Engineer: The target is a KOW domain-containing protein from Myxococcia, possibly a single domain of it.

Target sequence: MLTYTPSEKERLLSLCPFQIGERVKFKSGHDLAGKQGTITRIRPSHLIRDKLLIAVDVDDVEDDFENFGYAEHLDRIESKQPPVQTT

Starting nanobody, numbered sequentially along the chain: QVQLVETGGGLVQAGGSLRLSCVASGGTFSRYNMGWFRQAPGKERDFVAGISRIEGYAYYQDSVKGRFTISRDNAKNTVYLQMNSLKPEDTAVYYCKARSYGSTGSNDYYDVWGRGTLVTVSS

A model of the two together, with the target as the first chain:
């Protein structure tokens, strides 16, 4: 299990392309590919040096469980999909 | 199909400790997010603690943080809940849950529940 000094953690987090509260979508290569959600936590990986592990609250799932991915498995999305205007 | 069996429940005095175990069979344990939930009499089933399939990251409801510890042993197909500093309000039936997701591109997810184990904390 990897450990980080406080300065290593600060440096790694400063390089994160994402922020807590951002809307994201899982890319191909993750078993949640295509699902969207909101970032709730960002932390250094305990298994892979210099990777960040990112928690996502996935839309439309009973959200008692947290779902995680690495930063390279996520794309930023700017807005929620608007409701269909014709019914 | 995975099956879950909880053990370790019982009667304990306030301030005491219990360790719950949930043994999974019939599936690939390392692919599941695992969690503990509890249901007190007359209340809805509430989340207690979860542990991710990715890196075994643990997370807790605020009311149990610092007192409860969830862990998993993928070699034994088992998830644990160490409960310390127990209070009468922790009295409930405790359930283990496993969650998996459908194929890539699917929005489906699948939950499996254990049968539960009773924890009674007396004052």
């Amino acid at each position: 299990m990897l450990t980080y000094t406080p300065s290593e953690k600060e440096r790694l987090l400063s390089l994160c392309p994402f922020q807590i509260g951002e809307r994201v979508k899982f890319k191909s290569g993750h078993d949640l590919a295509g699902k969207q959600g909101t970032i709730t936590r960002i932390r250094p990986s305990h298994l892979i040096r210099d990777k960040l592990l990112i928690a996502v609250d996935v839309d439309d799932v009973e959200d008692d469980f947290e779902n995680f991915g690495y930063a390279e498995h996520l794309d930023r999305i700017e807005s929620k999909q608007p409701p269909v205007q014709t019914t | 199909q995975v099956q879950l069996v909880e053990t370790g429940g019982g009667l304990v005095q306030a301030g005491g400790s219990l360790r719950l175990s949930c043994v999974a069979s019939g599936g690939t344990f390392s692919r599941y997010n695992m969690g503990w939930f509890r249901q007190a009499p007359g209340k809805e089933r509430d989340f207690v603690a979860g542990i991710s399939r990715i890196e075994g990251y643990a997370y807790y409801q605020d009311s149990v943080k610092g007192r409860f510890t969830i862990s998993r042993d993928n070699a034994k197909n088992t998830v644990y809940l160490q409960m310390n500093s127990l209070k009468p309000e922790d009295t409930a039936v405790y359930y283990c849950k496993a969650r998996s997701y459908g194929s890539t591109g699917s929005n489906d997810y699948y939950d499996v529940w254990g049968r539960g184990t009773l924890v009674t904390v007396s004052s």

Analyst: All structures and binding outcomes here are computed rather than measured.

Engineer: What does Y109L do? The binder's Tyr109, in CDR3, rests against the target's Val61.

Analyst: Predicted binding is essentially unchanged, so the starting design remains the baseline. Leucine also reaches Val61, suggesting that this hydrophobic contact needs no ring.

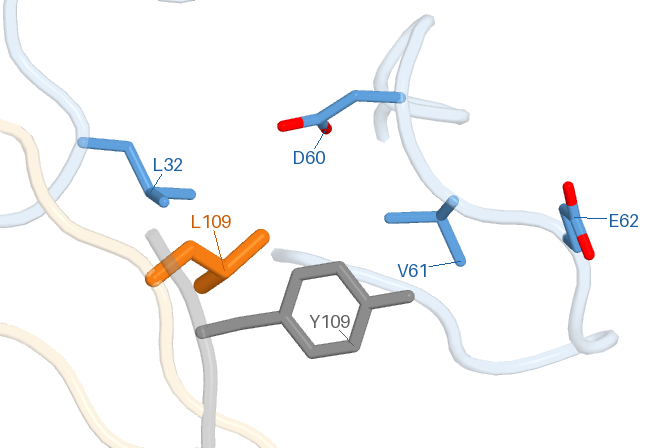
Y109L near the target's Val61, with the old side chain gray, the new one orange and target residues blue. Each close-up shows one of several predicted models, with close polar atoms joined by dashes; a bond that most other predictions lack is treated as absent in the text.

Engineer: And S52R? Ser52, in CDR2, lies against the target's Phe68.

Analyst: It is predicted to weaken binding greatly, and no reliable complex emerges. A long, charged arginine probably cannot fit where serine meets the ring.

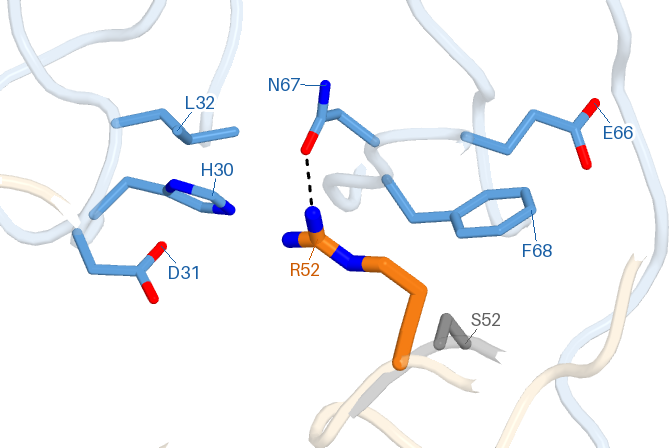
S52R with the target's Asp31, Asn67 and Phe68.

Engineer: Next is I54P/Y109F. Ile54 in CDR2 touches the target's Phe68, and Tyr109 its Val61.

Analyst: The pair is computed to be unfavorable, with an uncertain binding position. Proline may distort CDR2, although neither mutation is tested alone.

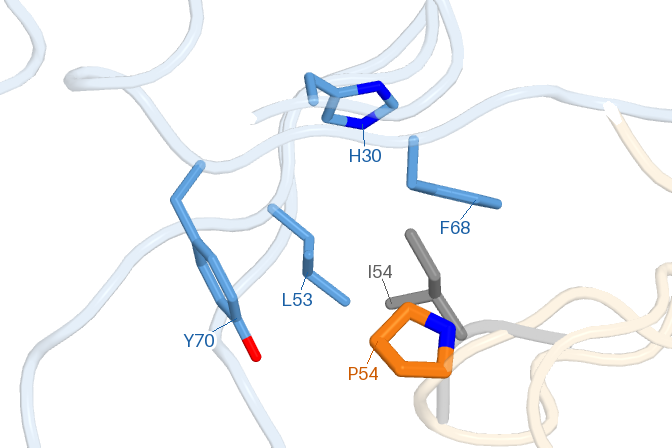
I54P with the target's Leu53, Phe68 and Tyr70.

Engineer: What about Y101F? Tyr101 in CDR3 contacts the target's Leu32 and hydrogen-bonds to its Asn67.

Analyst: The modelled interaction gets stronger, making this the baseline. Phe101 keeps Leu32 but gives up Asn67. The site seems to suit a plain hydrophobic ring, perhaps because the hydrogen bond doesn't repay the cost of taking the hydroxyl out of water.

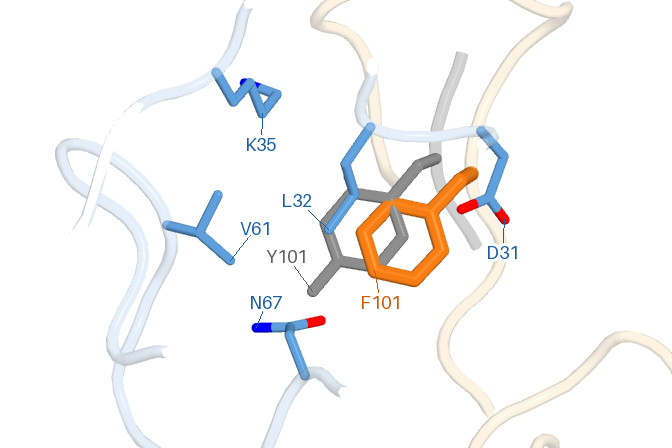
Y101F with the target's Leu32, Val61 and Asn67.

Engineer: Now E55D/G56S, in CDR2. Glu55 hydrogen-bonds to the target's Ser45, Tyr70 and His46 backbone, and touches its Leu47 and Leu53. Gly56 has no steady contact.

Analyst: This is a better predicted binder and becomes the baseline. Asp55 preserves those bonds and also nestles against Tyr70, while Ser56 grazes Leu47. The shorter acid may fit more snugly, but either mutation could be responsible. The gain comes despite the binder's Asn33 and Tyr59 loosening from the target's Phe65.

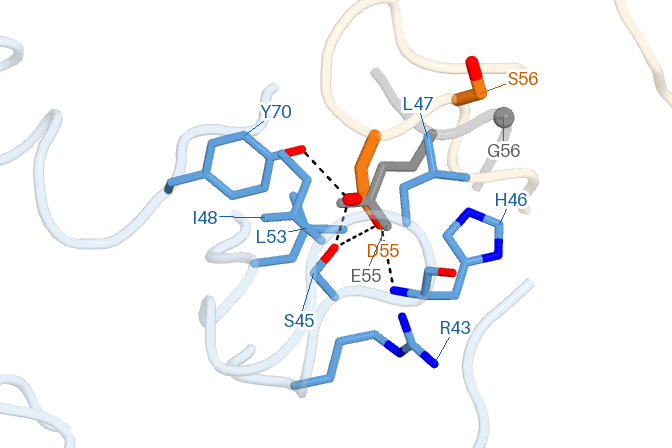
E55D/G56S with the target's Ser45, His46, Leu47 and Tyr70.

Engineer: How does R53N/R99M fare? Arg53 in CDR2 forms a salt bridge with the target's Asp31. Arg99 in CDR3 pairs with its Glu62 and Asp64 and touches Phe65.

Analyst: It is expected to be a much weaker binder, and its placement is unreliable. Both mutations remove positive charges facing acidic residues, a likely cause, though their shares are unknown.

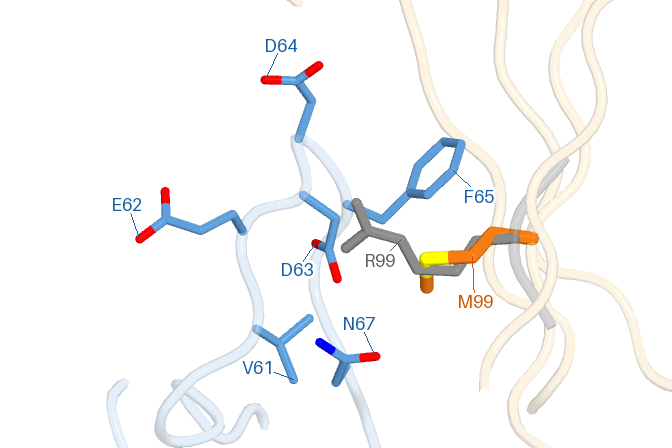
R99M with the target's Glu62, Asp64 and Phe65.

Engineer: And R53L/Y57E? Arg53 has that salt bridge. Tyr57, also in CDR2, hydrogen-bonds to the target's Arg41 and lies against its Arg43, Leu53 and Phe68.

Analyst: The modelled interaction gets far weaker, with no trustworthy arrangement. Glutamate might seem suited to the nearby arginines, but it cannot replace a broad ring, and leucine cannot pair with Asp31. Either loss could explain it.

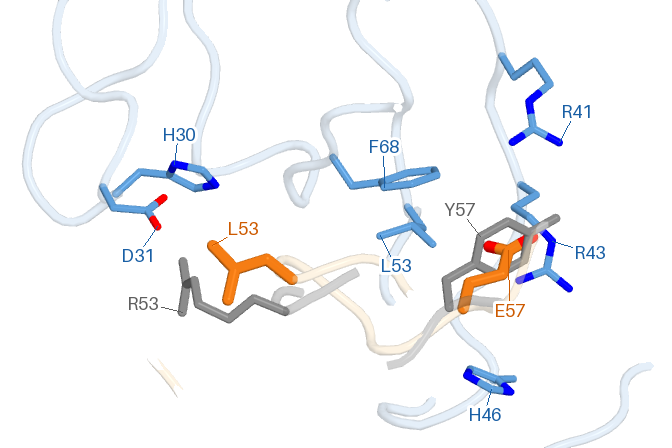
R53L/Y57E laid onto the earlier design's pose, with the target's Asp31, Arg41, Arg43 and Phe68.

Engineer: What happens with G102S? Gly102 in CDR3 only brushes the target's Asp31.

Analyst: It is computed to be neutral, so the baseline stays. Serine is just as peripheral, and a new contact between the binder's Asn107 and the target's Lys35 brings no evident benefit.

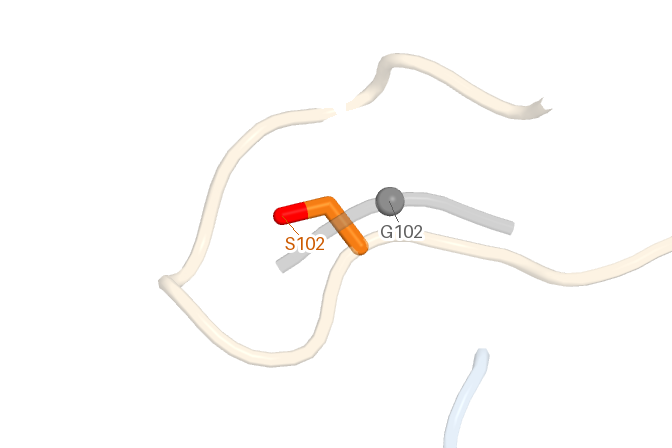
G102S, with no target residue close enough to be drawn.

Engineer: Then K97T. Lys97 in CDR3 forms a salt bridge with the target's Asp64 and leans on its Phe65.

Analyst: That is a poorer predicted binder. Threonine keeps Phe65 but loses the salt bridge, and the binder's Arg99 loses its own to Glu62 and Asp64. Extra packing nearby doesn't compensate, suggesting that this acidic loop prefers positive partners.

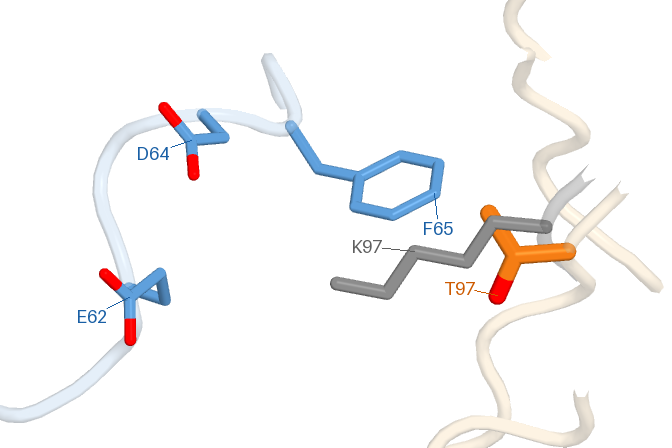
K97T with the target's Glu62, Asp64 and Phe65.

Engineer: What of Y59H/F101L? Tyr59 in CDR2 hydrogen-bonds to the target's Glu66 backbone and touches its Phe68. In the baseline, Phe101 meets the target's Leu32, Lys35 and Val61.

Analyst: The combination is computed to be highly unfavorable, and the docking is uncertain. Both replacements are smaller, so lost packing is plausible at either site.

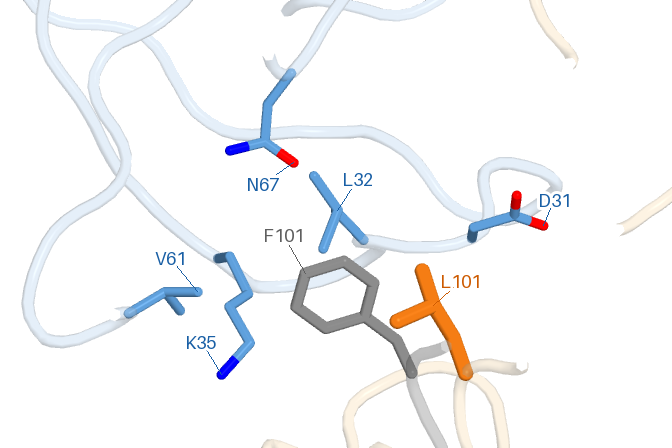
F101L with the target's Leu32, Lys35 and Val61.

Engineer: And Y57F/K97F? Tyr57 hydrogen-bonds to the target's Arg41, and Lys97 pairs with its Asp64.

Analyst: Predicted binding weakens sharply. Phe57 still lies against Arg41, Arg43, Leu53 and Phe68, and Phe97 against Phe65, but both polar links vanish. The binder's framework Phe37 also loses Asp64 and Phe65. Hydrophobic contact apparently cannot replace what is lost, though the two mutations can't be separated.

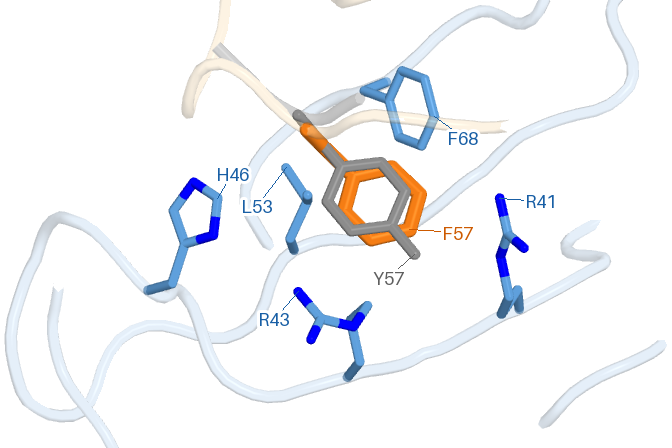
Y57F with the target's Arg41, Arg43, Leu53 and Phe68.

Engineer: How about S106T? Ser106 in CDR3 just skims the target's Lys35.

Analyst: The modelled interaction holds about level, and the baseline stands. Thr106 makes a backbone hydrogen bond to Lys35, but such a bond at the edge probably adds little.

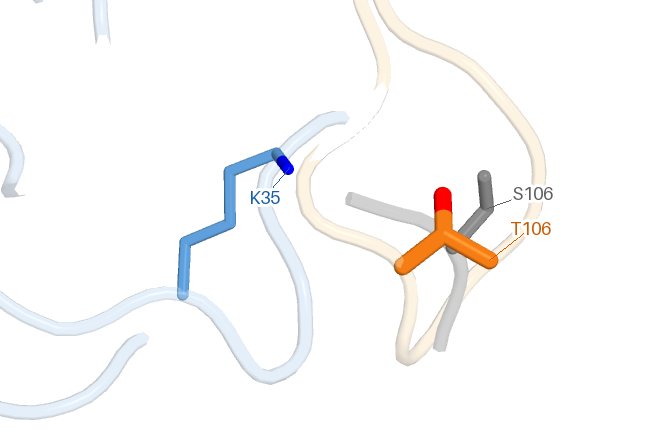
S106T beside the target's Lys35.

Engineer: Next, N33D/Y110I. Asn33 in CDR1 lightly touches the target's Phe65 and Asn67, while Tyr110 in CDR3 has no lasting contact.

Analyst: This is predicted to strengthen binding and is carried forward as the baseline. Asp33 settles against Phe65, and Ile110 makes no steady contact. The binder's Asp55 gains a backbone hydrogen bond to the target's Tyr70 but leaves Leu47. A subtle repositioning may help, though neither mutation can claim the credit alone.

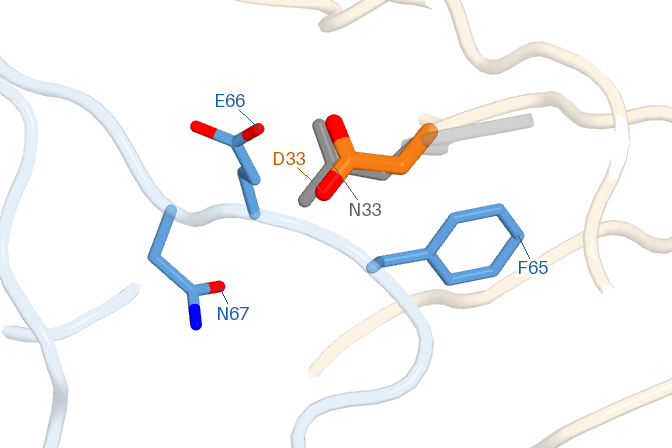
N33D with the target's Phe65, Glu66 and Asn67.

Engineer: What does G35P/G105W do? Gly35 in CDR1 grazes the target's Phe65, and Gly105 in CDR3 its Ala33.

Analyst: It is a far poorer predicted binder, without a dependable binding position. Proline restricts the backbone and tryptophan demands room, so either could disrupt a spot that suits glycine.

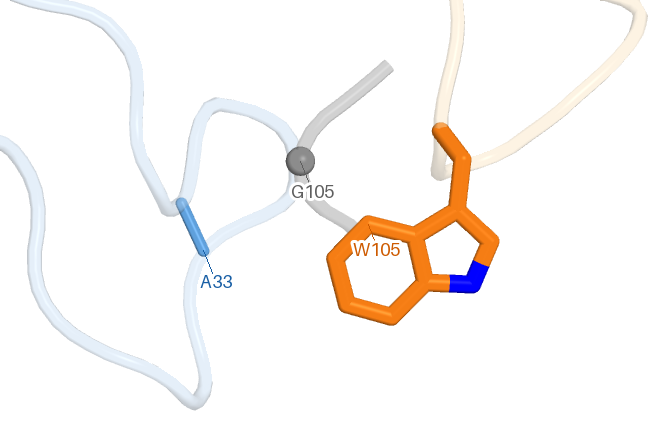
G105W laid onto the earlier design's pose, beside the target's Ala33.

Engineer: And R31F? The binder's Arg31, in CDR1, has only a glancing contact with the target's Asp31.

Analyst: It is expected to be a stronger binder and becomes the baseline. Phe31 has no steady target contact. The binder's Phe47 gains contact with the target's Asp64, and Asp55 regains Leu47 and adds a backbone bond to His46. Yet Lys97 loses its salt bridge, so that link is evidently not indispensable. The contacts don't clearly explain the gain.

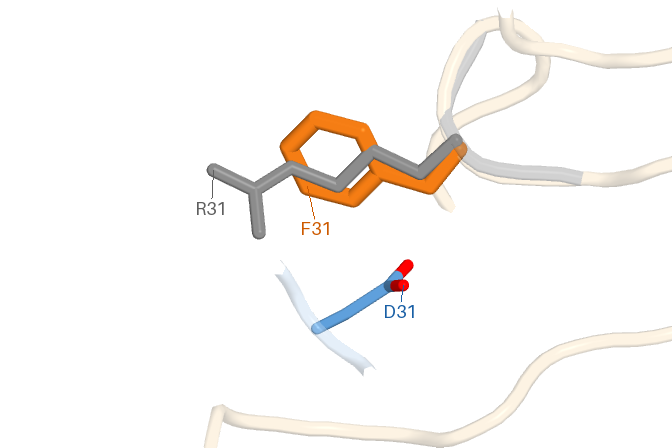
The binder's R31F near the target's Asp31.

Engineer: Now T104Q. Thr104 in CDR3 hydrogen-bonds to the target's His30 backbone and touches its Ala33.

Analyst: Predicted binding hardly moves, so the baseline stays. Glutamine merely skims Gly29, His30 and Asp31, suggesting that threonine's contacts contribute little.

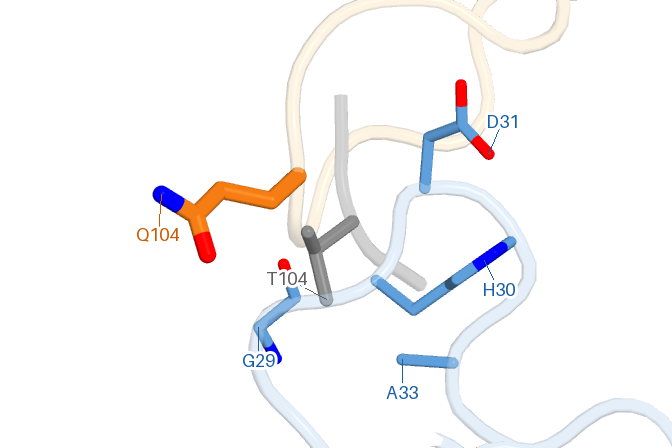
T104Q with the target's Gly29, His30, Asp31 and Ala33.

Engineer: What about D111E? Asp111 in CDR3 makes no consistent target contact.

Analyst: It is computed to be neutral and isn't kept. Glutamate retains the charge and likewise finds no partner.

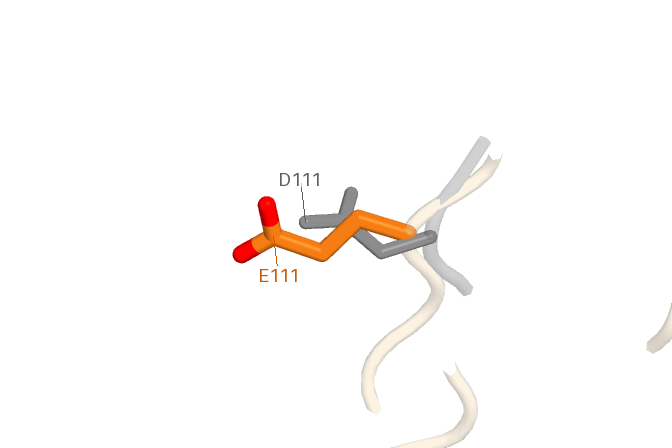
D111E, with no target residue near enough to be shown.

Engineer: And T104S, at the threonine that meets the target's His30 and Ala33?

Analyst: The modelled interaction is about the same, leaving the baseline in place. Serine keeps the His30 bond and loses Ala33. As with glutamine, the position seems tolerant of different polar side chains.

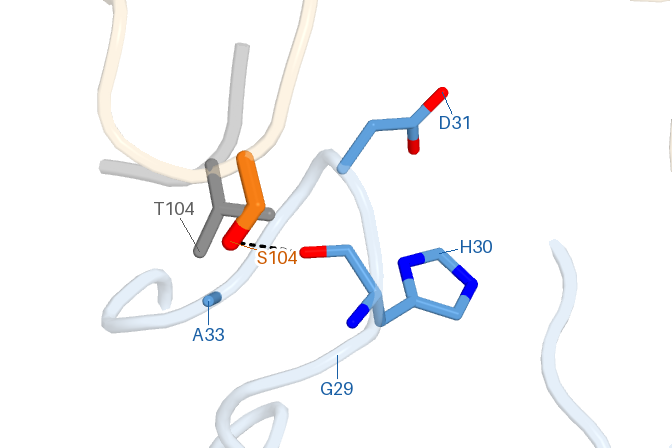
T104S with the target's Gly29, His30, Asp31 and Ala33.

Engineer: Which design comes out best overall?

Analyst: The one carrying R31F/N33D/E55D/G56S/Y101F/Y110I. It is expected to be a much stronger binder than the start, and its interface is modelled with confidence.

Final sequence: QVQLVETGGGLVQAGGSLRLSCVASGGTFSFYDMGWFRQAPGKERDFVAGISRIDSYAYYQDSVKGRFTISRDNAKNTVYLQMNSLKPEDTAVYYCKARSFGSTGSNDYIDVWGRGTLVTVSS

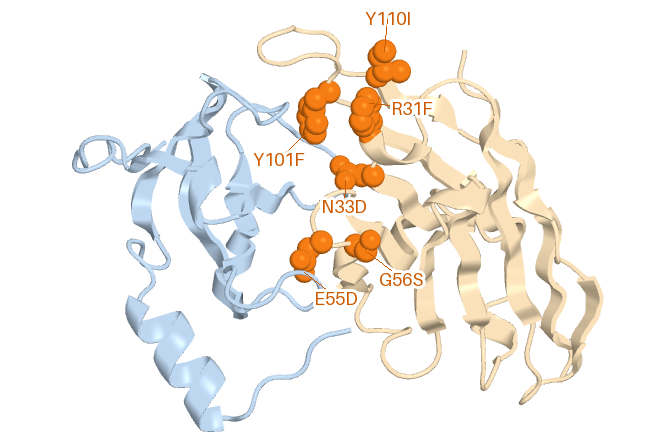
The final complex, with the target pale blue, the binder pale orange and side chains that differ from the start as orange spheres.

Engineer: What does this target want from a binder?

Analyst: The predictions favor close packing around its Phe65 and Phe68, supported by well-placed polar groups. The binder's Ser52, Ile54, Tyr57 and Tyr59 surround Phe68, with a small residue preferred at 52. Its Asp33, Phe37, Tyr59, Lys97 and Arg99 gather around Phe65. An acid at binder position 55, aspartate in the best design, bonds to the target's Ser45, His46 and Tyr70, while phenylalanine at 101 suits the target's Leu32 and Val61.

They also favor positive side chains facing the target's acids: Arg53 at Asp31, and Lys97 and Arg99 along the loop from Glu62 to Glu66, where Arg99 ends up paired with Asp63. Binder positions 102, 104, 106, 109 and 111 tolerate the single mutations tried.

The predictions argue against arginine at 52 and against trading Lys97 for threonine. With less certainty, since those mutations come in pairs, they discourage removing the arginines at 53 and 99, shrinking the aromatics at 57, 59 and 101, placing proline at 35 or 54, and adding bulk at 105.